The target is a metal-sulfur cluster assembly factor from Verrucomicrobiota, or possibly one domain of it. Its binding site combines a hydrophobic patch of leucine, proline and tryptophan with more polar loops.

Target sequence: MIREEALWEALRRVVDPELGCNIVDLGLVYELECREDRVRVHMTTTNPGCPLEGVLVAGAQQALLSVPGVTEAEVIVVHDPPWHPGLVRPEGWSDLHARD

The starting design is a helical minibinder of 93 residues: SRRRRRLRRIRRIIVEVFMELWRETGEMSEEDFERFLRKLERKGVPPEVIRLLRKLFKEYKQKYGSSESPREFFHIMLLVVFKILRKLRKLAQ

Computed backbone of the complex, before any changes:
Amino acid sequence: MIREEALWEALRRVVDPELGCNIVDLGLVYELECREDRVRVHMTTTNPGCPLEGVLVAGAQQALLSVPGVTEAEVIVVHDPPWHPGLVRPEGWSDLHARD
Amino acid sequence: SRRRRRLRRIRRIIVEVFMELWRETGEMSEEDFERFLRKLERKGVPPEVIRLLRKLFKEYKQKYGSSESPREFFHIMLLVVFKILRKLRKLAQ
């Protein structure tokens, strides 16, 4: 009984070490699929070929595995469509938001 | 507070101008960074923020600038923008 919301919450804890913003708010997570106890994520990076790609993949995998009920987590890096800053969510520009 | 609102407005302007510049070009150069700063100045971003942006750009260019490709400059611009947004958020706290 894995809640998809919990998976998204876990992924928001994964911070891009260069930009200082989490990978969900940066728009790096393209797909999240959960079937039974297995999770698959398609994600990208802001800089293709970046040496830190492995760090982000490992961080995402660890975050997903931290969710109760998840026994397998596969993180697939894709570059199509190419990432662009238009994919950054309003929360990713969070320095602009004031909470009411 | 009025200070928080002003800093939030400055951050908004920075994001707006960065996004405008990105939509106009698929490539970034050092000339594009100067255009970015000129646009910010015209929109009322204070000189001290402009100076900080130049300092950050120089620092990141030195750290990450092994080639002069447009992709590299775009990445440096992205780093600068996110860093300045974090710095301005800290000042508002």
């Amino acid at each position: 009984m894995i809640r998809e919301e919990a998976l998204w919450e876990a992924l928001r804890r994964v911070v891009d070490p260069e930009l200082g913003c989490n990978i969900v708010d940066l728009g790096l997570v393209y797909e999240l699929e959960c079937r039974e106890d297995r999770v698959r994520v398609h994600m990208t990076t802001t800089n293709p070929g970046c040496p830190l790609e492995g760090v982000l993949v490992a961080g995402a995998q660890q975050a997903l595995l931290s969710v109760p009920g998840v026994t397998e987590a596969e993180v697939i890096v894709v570059h199509d469509p190419p990432w662009h800053p238009g994919l950054v969510r309003p929360e990713g520009w969070s320095d602009l938001h004031a909470r009411d | 507070s009025r200070r928080r609102r002003r800093l939030r407005r400055i951050r908004r302007i920075i994001v707006e101008v960065f996004m405008e510049l990105w939509r106009e070009t698929g490539e970034m150069s050092e000339e594009d960074f100067e255009r970015f700063l000129r646009k910010l100045e015209r929109k009322g971003v204070p000189p001290e923020v402009i100076r900080l942006l130049r300092k950050l750009f120089k620092e990141y260019k030195q750290k990450y600038g092994s080639s002069e490709s447009p992709r590299e400059f775009f990445h440096i611009m992205l780093l600068v923008v996110f860093k300045i947004l974090r710095k301005l958020r800290k000042l508002a706290q």

All structures and outcomes here come from prediction rather than measurement, and real binding may differ.

The binder touches the target mainly through its first and fourth helices. The target offers Leu26, Pro85, Trp93 and Leu96 from helices, and Glu18, Leu19, Thr46, Asn47 and Trp83 from loops. Every mutation is in the binder, and each variant is built on and compared with the best design so far, initially the starting one.

Is a variant with Arg11→Phe, Val81→Lys and Leu85→Ala worth making for tighter binding? No, it is predicted to bind far worse, and cannot be placed reliably on the target. Arg11 originally lies against the target's Asp95, while Leu85 covers its Trp93 and Val81 grazes the same ring. Removing hydrophobic cover and putting a charge beside that tryptophan may both be costly.

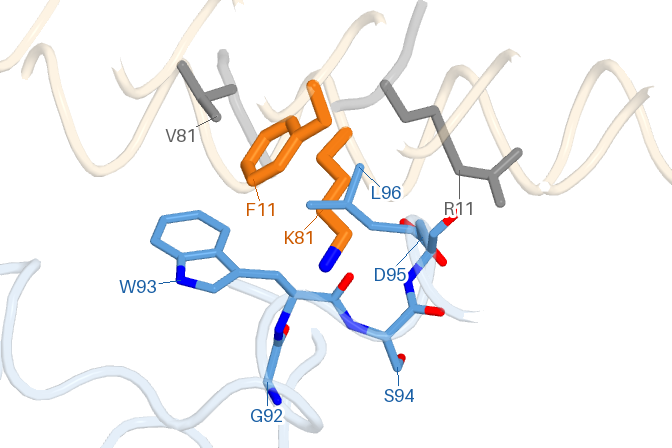
Arg11→Phe and Val81→Lys overlaid on the earlier pose near target Trp93 and Asp95, with old side chains gray, new ones orange and target residues blue. Only one of the repeated predictions is pictured each time, with dashes for its possible hydrogen bonds; the text goes by what most predictions agree on, which may be fewer bonds.

True or false: does combining Arg71→Glu, Leu85→Met and Arg86→Lys weaken binding? True, in the prediction. Glu71 gives up the contact with target Pro48, and Met85 lies against target Leu96 instead of Trp93. Lys86 keeps the positive charge but loses arginine's hydrogen bond to the backbone of target Leu19, which suggests that reach and geometry matter there.

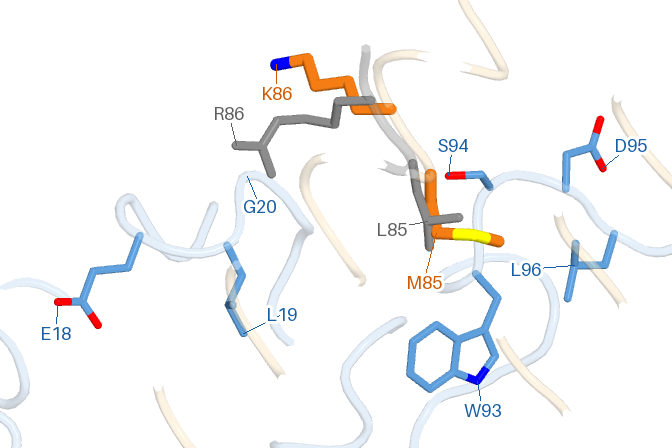
Leu85→Met and Arg86→Lys, with target Leu19, Trp93 and Leu96.

What do Leu79→Lys, Phe82→Glu and Leu85→His do to binding strength? Predicted strength falls sharply, and no dependable pose emerges. The original Leu79 rests on target Glu18, Leu85 on Trp93, and Phe82 among the target's Leu19, Leu26 and Trp93. Burying a carboxylate in that greasy pocket would be expensive, though all three mutations make the helix face more polar.

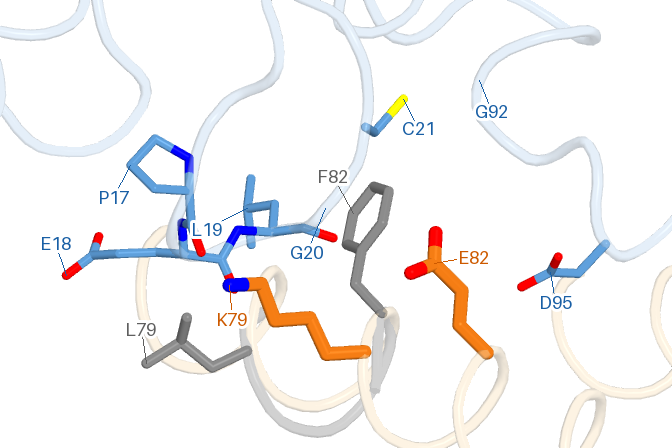
Phe82→Glu and Leu79→Lys overlaid on the earlier pose, near target Glu18, Leu19 and Cys21.

Would Phe74→Tyr, Leu79→Ala and Phe82→Tyr be worth synthesizing? No, weaker binding is expected. Tyr74 keeps target Pro85 but trades Trp83 for His84, and Ala79 leaves target Glu18 and only brushes Leu19. Tyr82 retains the pocket contacts, adds the target's Cys21 and Leu96, and hydrogen-bonds to its Gly92 backbone. Those gains may be outweighed by the smaller side chain at 79 and by binder Met19 leaving target Pro85.

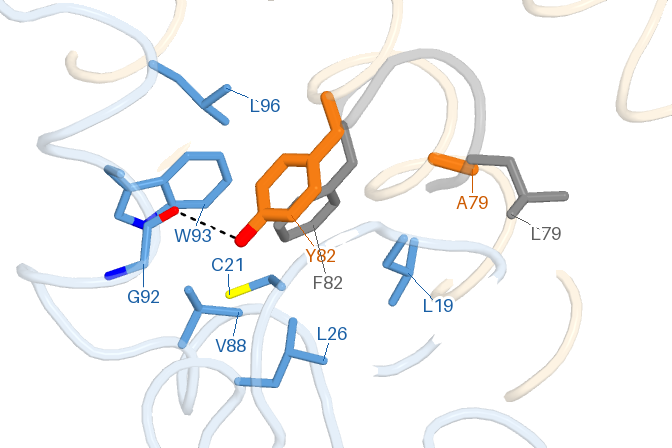
Phe82→Tyr and Leu79→Ala, with target Leu19, Leu26, Gly92 and Trp93.

Is it true that Arg11→Glu, Met19→Ser and Phe74→Ile loosen the binder's hold? Yes, greatly, according to the model, and the pose shifts. Glu11 loses target Asp95, as might be expected of like charges. Met19 and Phe74 originally share target Pro85, but Ser19 scarcely reaches it, and Ile74 leaves both it and Trp83 for a glancing contact with Asn47. Uncovering the proline from two sides plausibly contributes.

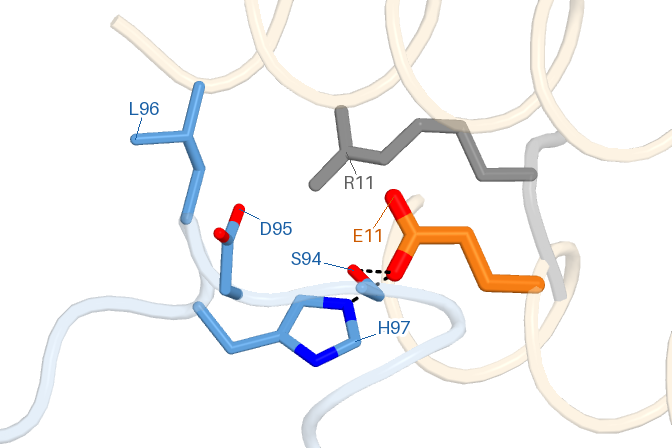
Arg11→Glu beside target Ser94, Asp95 and Leu96.

How does binding respond to Phe18→Val, Leu79→Phe and Val81→Thr? It is predicted to weaken greatly, leaving the binder's position uncertain. The binder's Phe18 spans target Pro85 and Trp93, a distance valine is probably too short to cover. The variant also puts a rigid ring where Leu79 meets target Glu18, and a hydroxyl where Val81 skims Trp93.

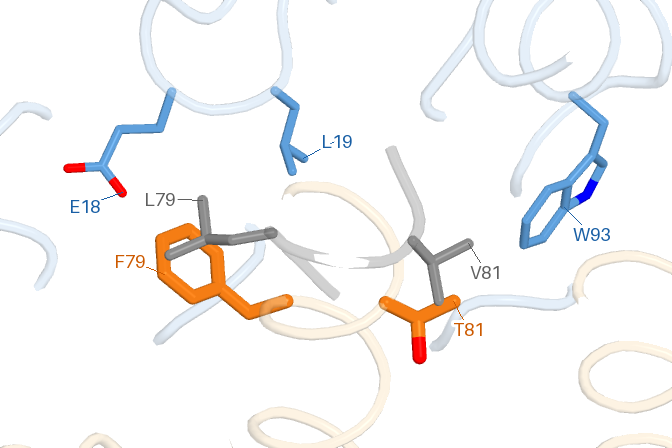
Leu79→Phe and Val81→Thr, with target Glu18, Leu19 and Trp93.

Should we make the variant with Arg11→Gln, Phe82→Leu and Leu85→Asn? No, its predicted binding is much weaker, with no trustworthy pose. Position 11 loses its charge beside target Asp95, and both Phe82 and Leu85 are replaced where they meet target Trp93. Leucine is hydrophobic but lacks the broad face of a ring, and asparagine is likely a poor cover for tryptophan.

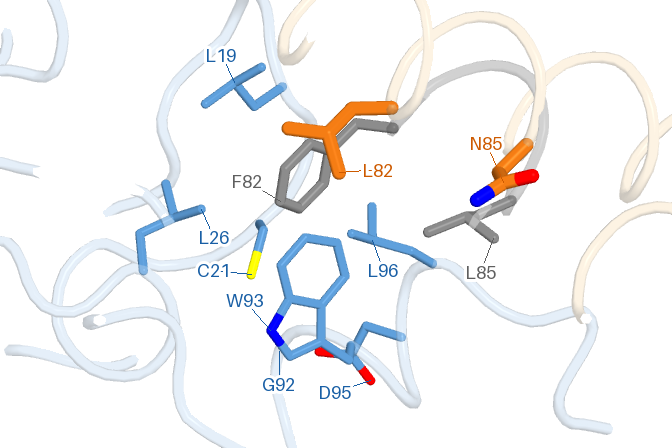
Phe82→Leu and Leu85→Asn, with target Leu19, Leu26 and Trp93.

True or false: do Phe82→Tyr, Arg86→Gln and Arg89→Tyr reduce affinity? True, the predicted loss is large and the pose is unresolved. Arg86 and Arg89 originally hydrogen-bond to the target's Leu19 backbone and Ser94, respectively. Tyr82 fits the hydrophobic pocket in an earlier variant, so the deeper loss here may come from replacing the arginines.

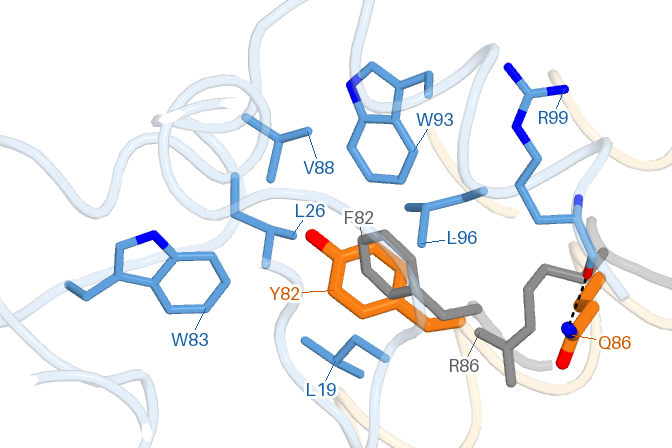
Phe82→Tyr and Arg86→Gln, with target Leu19, Leu26, Trp93 and Leu96.

What is the impact of Arg11→Gln, Tyr64→Lys and Leu85→Ala? Computed binding strength drops steeply. Gln11 exchanges target Asp95 for a hydrogen bond to the Trp93 backbone, and Lys64 forms a salt bridge with target Glu18, which the tyrosine only grazes. Ala85 touches target Leu96 instead of Trp93. Exposed polar bonds compete with water and may not repay lost hydrophobic cover, but the contacts do not fully explain so large a drop.

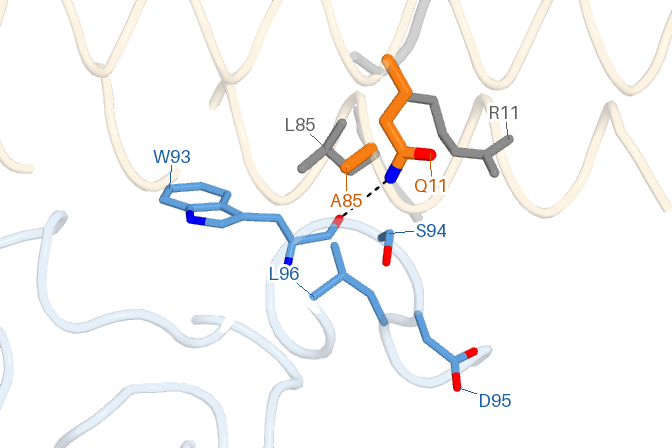
Arg11→Gln and Leu85→Ala, with target Trp93, Asp95 and Leu96.

Is the combination of Arg11→Met, Phe18→Arg and Leu85→Ile a good candidate for synthesis? No, it is expected to bind far worse, and the model cannot settle on a pose. Arg18 brings a charge to where phenylalanine lies across target Pro85 and Trp93, a likely mismatch. Met11 offers no charge to target Asp95, and Ile85 changes the shape presented to Trp93.

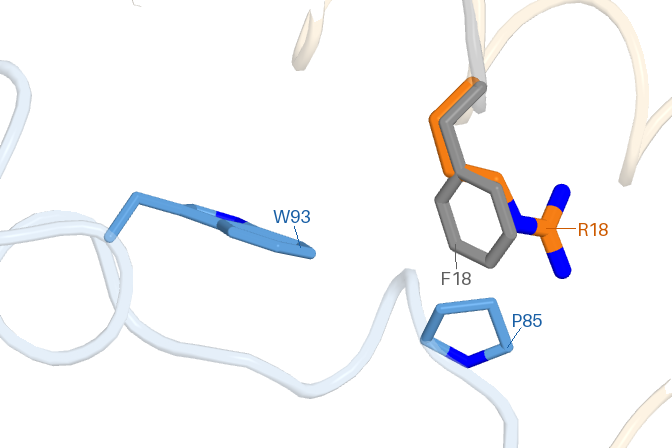
Phe18→Arg overlaid on the earlier pose, beside target Pro85 and Trp93.

Is it true that Tyr64→Gln, His75→Phe and Leu79→Val make for a weaker binder? Yes, as modelled. Phe75 still touches target Asn47 and Glu18, but cannot make histidine's hydrogen bond to the glutamate. Gln64 loses its light contact with that same residue, Val79 moves from it to target Leu19, and binder Phe74 parts from target Trp83. Leaving the carboxylate without its partner may be part of the cost.

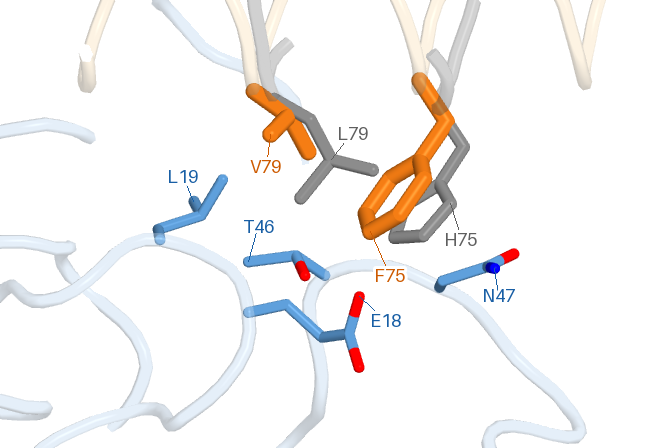
His75→Phe and Leu79→Val, with target Glu18, Leu19, Thr46 and Asn47.

What happens to binding with Val15→Ser, Leu85→Glu and Arg89→Thr? It decreases greatly in the prediction, and no reliable complex forms. Val15 originally touches target Trp93 and Leu96, and Leu85 also touches Trp93, so the tryptophan's nonpolar neighbors become a hydroxyl and a carboxylate. Threonine may also be too short to reproduce the hydrogen bond from Arg89 to target Ser94.

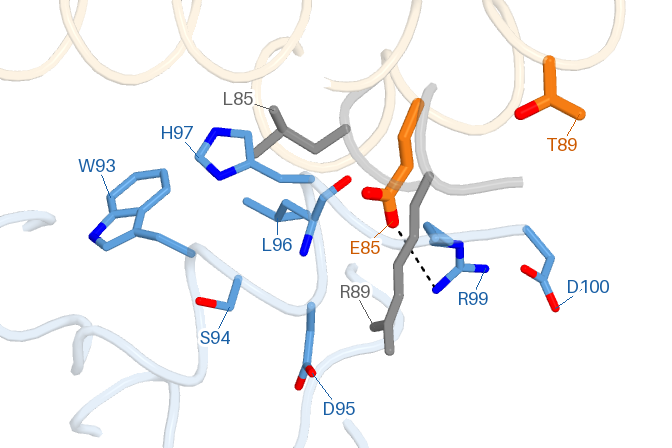
Leu85→Glu and Arg89→Thr, with target Trp93, Ser94 and Asp95.

Would Arg8→Gln, Arg71→Leu and Phe82→Leu repay the effort of making them? No, predicted binding is far weaker and the placement is doubtful. The arginines originally touch the target's Ala98 and Pro48 at the margins, whereas Phe82 occupies the central pocket. Both variants carrying Leu82 fare very poorly, which hints that the ring matters, although neither changes it alone.

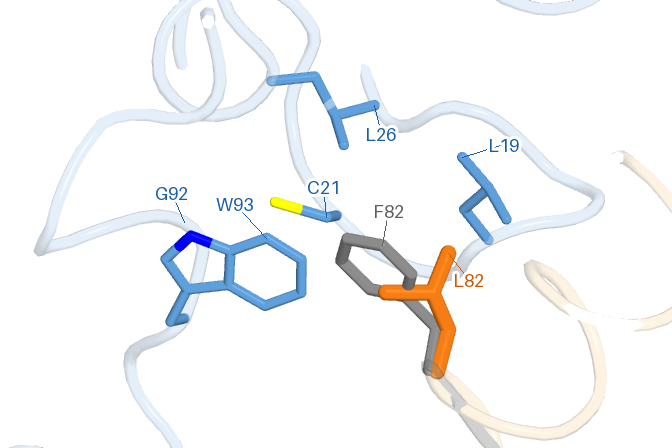
Phe82→Leu overlaid on the earlier pose, among target Leu19, Leu26 and Trp93.

True or false: does a variant with Arg11→Tyr, Phe18→Arg and Arg86→Lys bind less tightly? True, far less by prediction, with no credible pose. Arginine again replaces the ring lying on target Pro85 and Trp93. The variant also gives up the arginines that meet target Asp95 and the Leu19 backbone, so the blame cannot be assigned to one position.

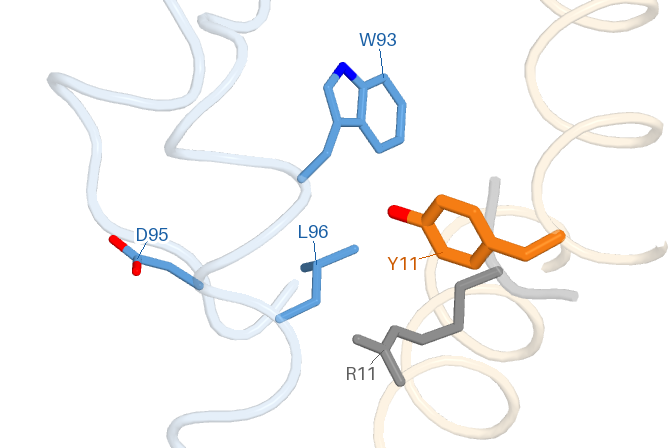
Arg11→Tyr near target Trp93, Asp95 and Leu96.

How do Arg8→Tyr, Phe82→Ile and Arg86→Glu affect binding strength? The model predicts a large decrease and cannot position the binder with confidence. Tyr8 replaces the arginine beside target Ala98, and isoleucine probably fills the Phe82 pocket less well. Glutamate cannot donate the hydrogen bond that Arg86 gives to the backbone of target Leu19.

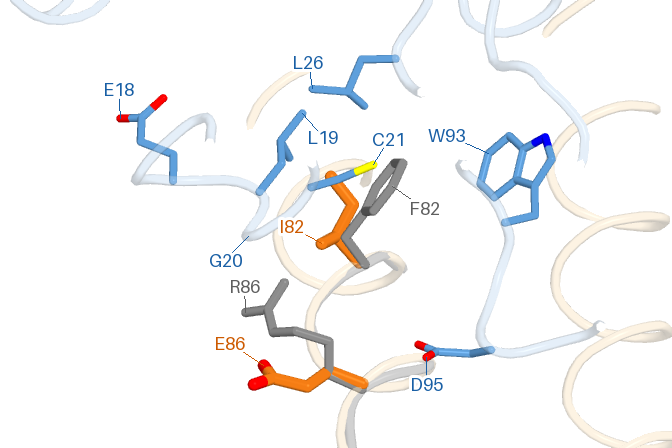
Phe82→Ile and Arg86→Glu overlaid on the earlier pose, near target Leu19, Leu26 and Trp93.

Is a variant with Val15→Pro, Phe74→Gln and Leu79→Met worth making? Yes, it is predicted to bind more tightly, and becomes the best design so far, with all three mutations carried forward. Pro15 keeps target Trp93 but lets go of Leu96, and Gln74 keeps target Pro85 but lets go of Trp83. Met79 retains target Glu18 and adds Leu19, which binder Leu78 no longer touches. Binder His75 now lies against target Glu18 and Thr46 and hydrogen-bonds to the threonine. Flexible methionine may help the helix settle against these loops, though a similar Thr46 bond appears in the weaker variant with Ala79 and cannot be the whole explanation.

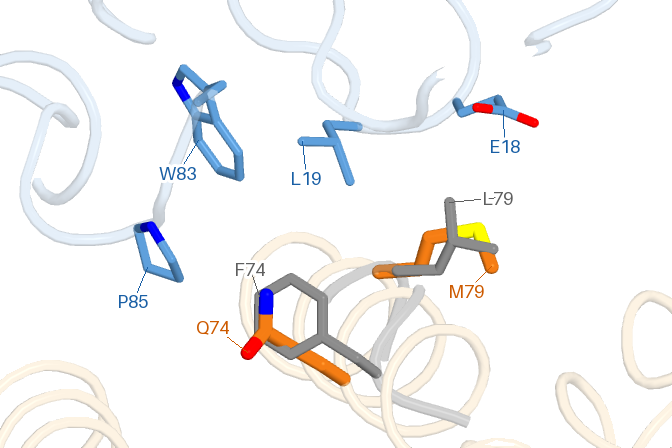
Leu79→Met and Phe74→Gln, with target Glu18, Leu19, Trp83 and Pro85.

Is it true that adding Met19→Leu, Arg71→Gly and His75→Gln to that design weakens binding? No, tighter binding is predicted, and these mutations are kept too. The binder's Leu19 touches target Pro85 and Trp93, as the methionine does just before this change. Gly71 gives up target Pro48, and Met79 loses target Glu18. Where histidine hydrogen-bonds to target Thr46, Gln75 bonds to both Thr46 and Glu18 while staying against Asn47. An amide able to donate and accept hydrogen bonds suits this polar corner and is a plausible source of the gain.

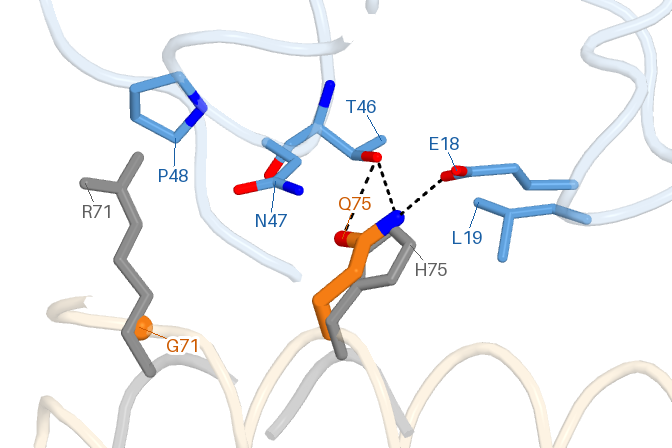
His75→Gln and Arg71→Gly, with target Glu18, Thr46, Asn47 and Pro48.

This last variant is the best overall, with a confidently modelled interface and stronger predicted binding than the start. It carries Val15→Pro, Met19→Leu, Arg71→Gly, Phe74→Gln, His75→Gln and Leu79→Met.

Final sequence: SRRRRRLRRIRRIIPEVFLELWRETGEMSEEDFERFLRKLERKGVPPEVIRLLRKLFKEYKQKYGSSESPGEFQQIMLMVVFKILRKLRKLAQ

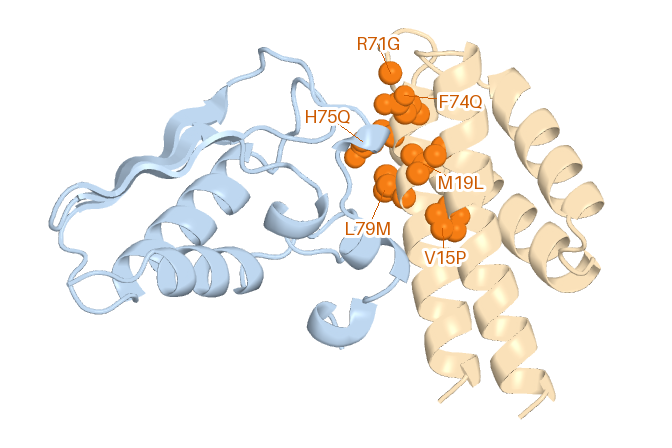
The whole final complex, with the target pale blue, the binder pale orange and the side chains that differ from the start as orange spheres.

What, then, does this target want from a binder? Since mutations always come in threes, each preference is an inference. The predictions favor nonpolar cover for the target's Trp93 and Pro85. On the first helix, that means aromatic Phe18 and Trp22, a compact nonpolar residue at 15 and leucine or methionine at 19. On the fourth, it means Val81, Leu85 and especially Phe82, seated among the target's Leu19, Cys21, Leu26, Trp93 and Leu96, with Leu78 against target Trp83.

At the target's loops, the predictions favor glutamine at 75 to bond with Glu18 and Thr46, methionine at 79 against Leu19, and arginine at 86 to reach the Leu19 backbone. Position 74 can be glutamine, and 71 needs no side chain. Keeping Arg11 is prudent, since every variant replacing it does much worse, although it is not among the final contacts. The changes to avoid are charged or small polar residues in the hydrophobic patch, loss of the rings at 18 and 82, and new surface bonds bought at the expense of covering target Trp93.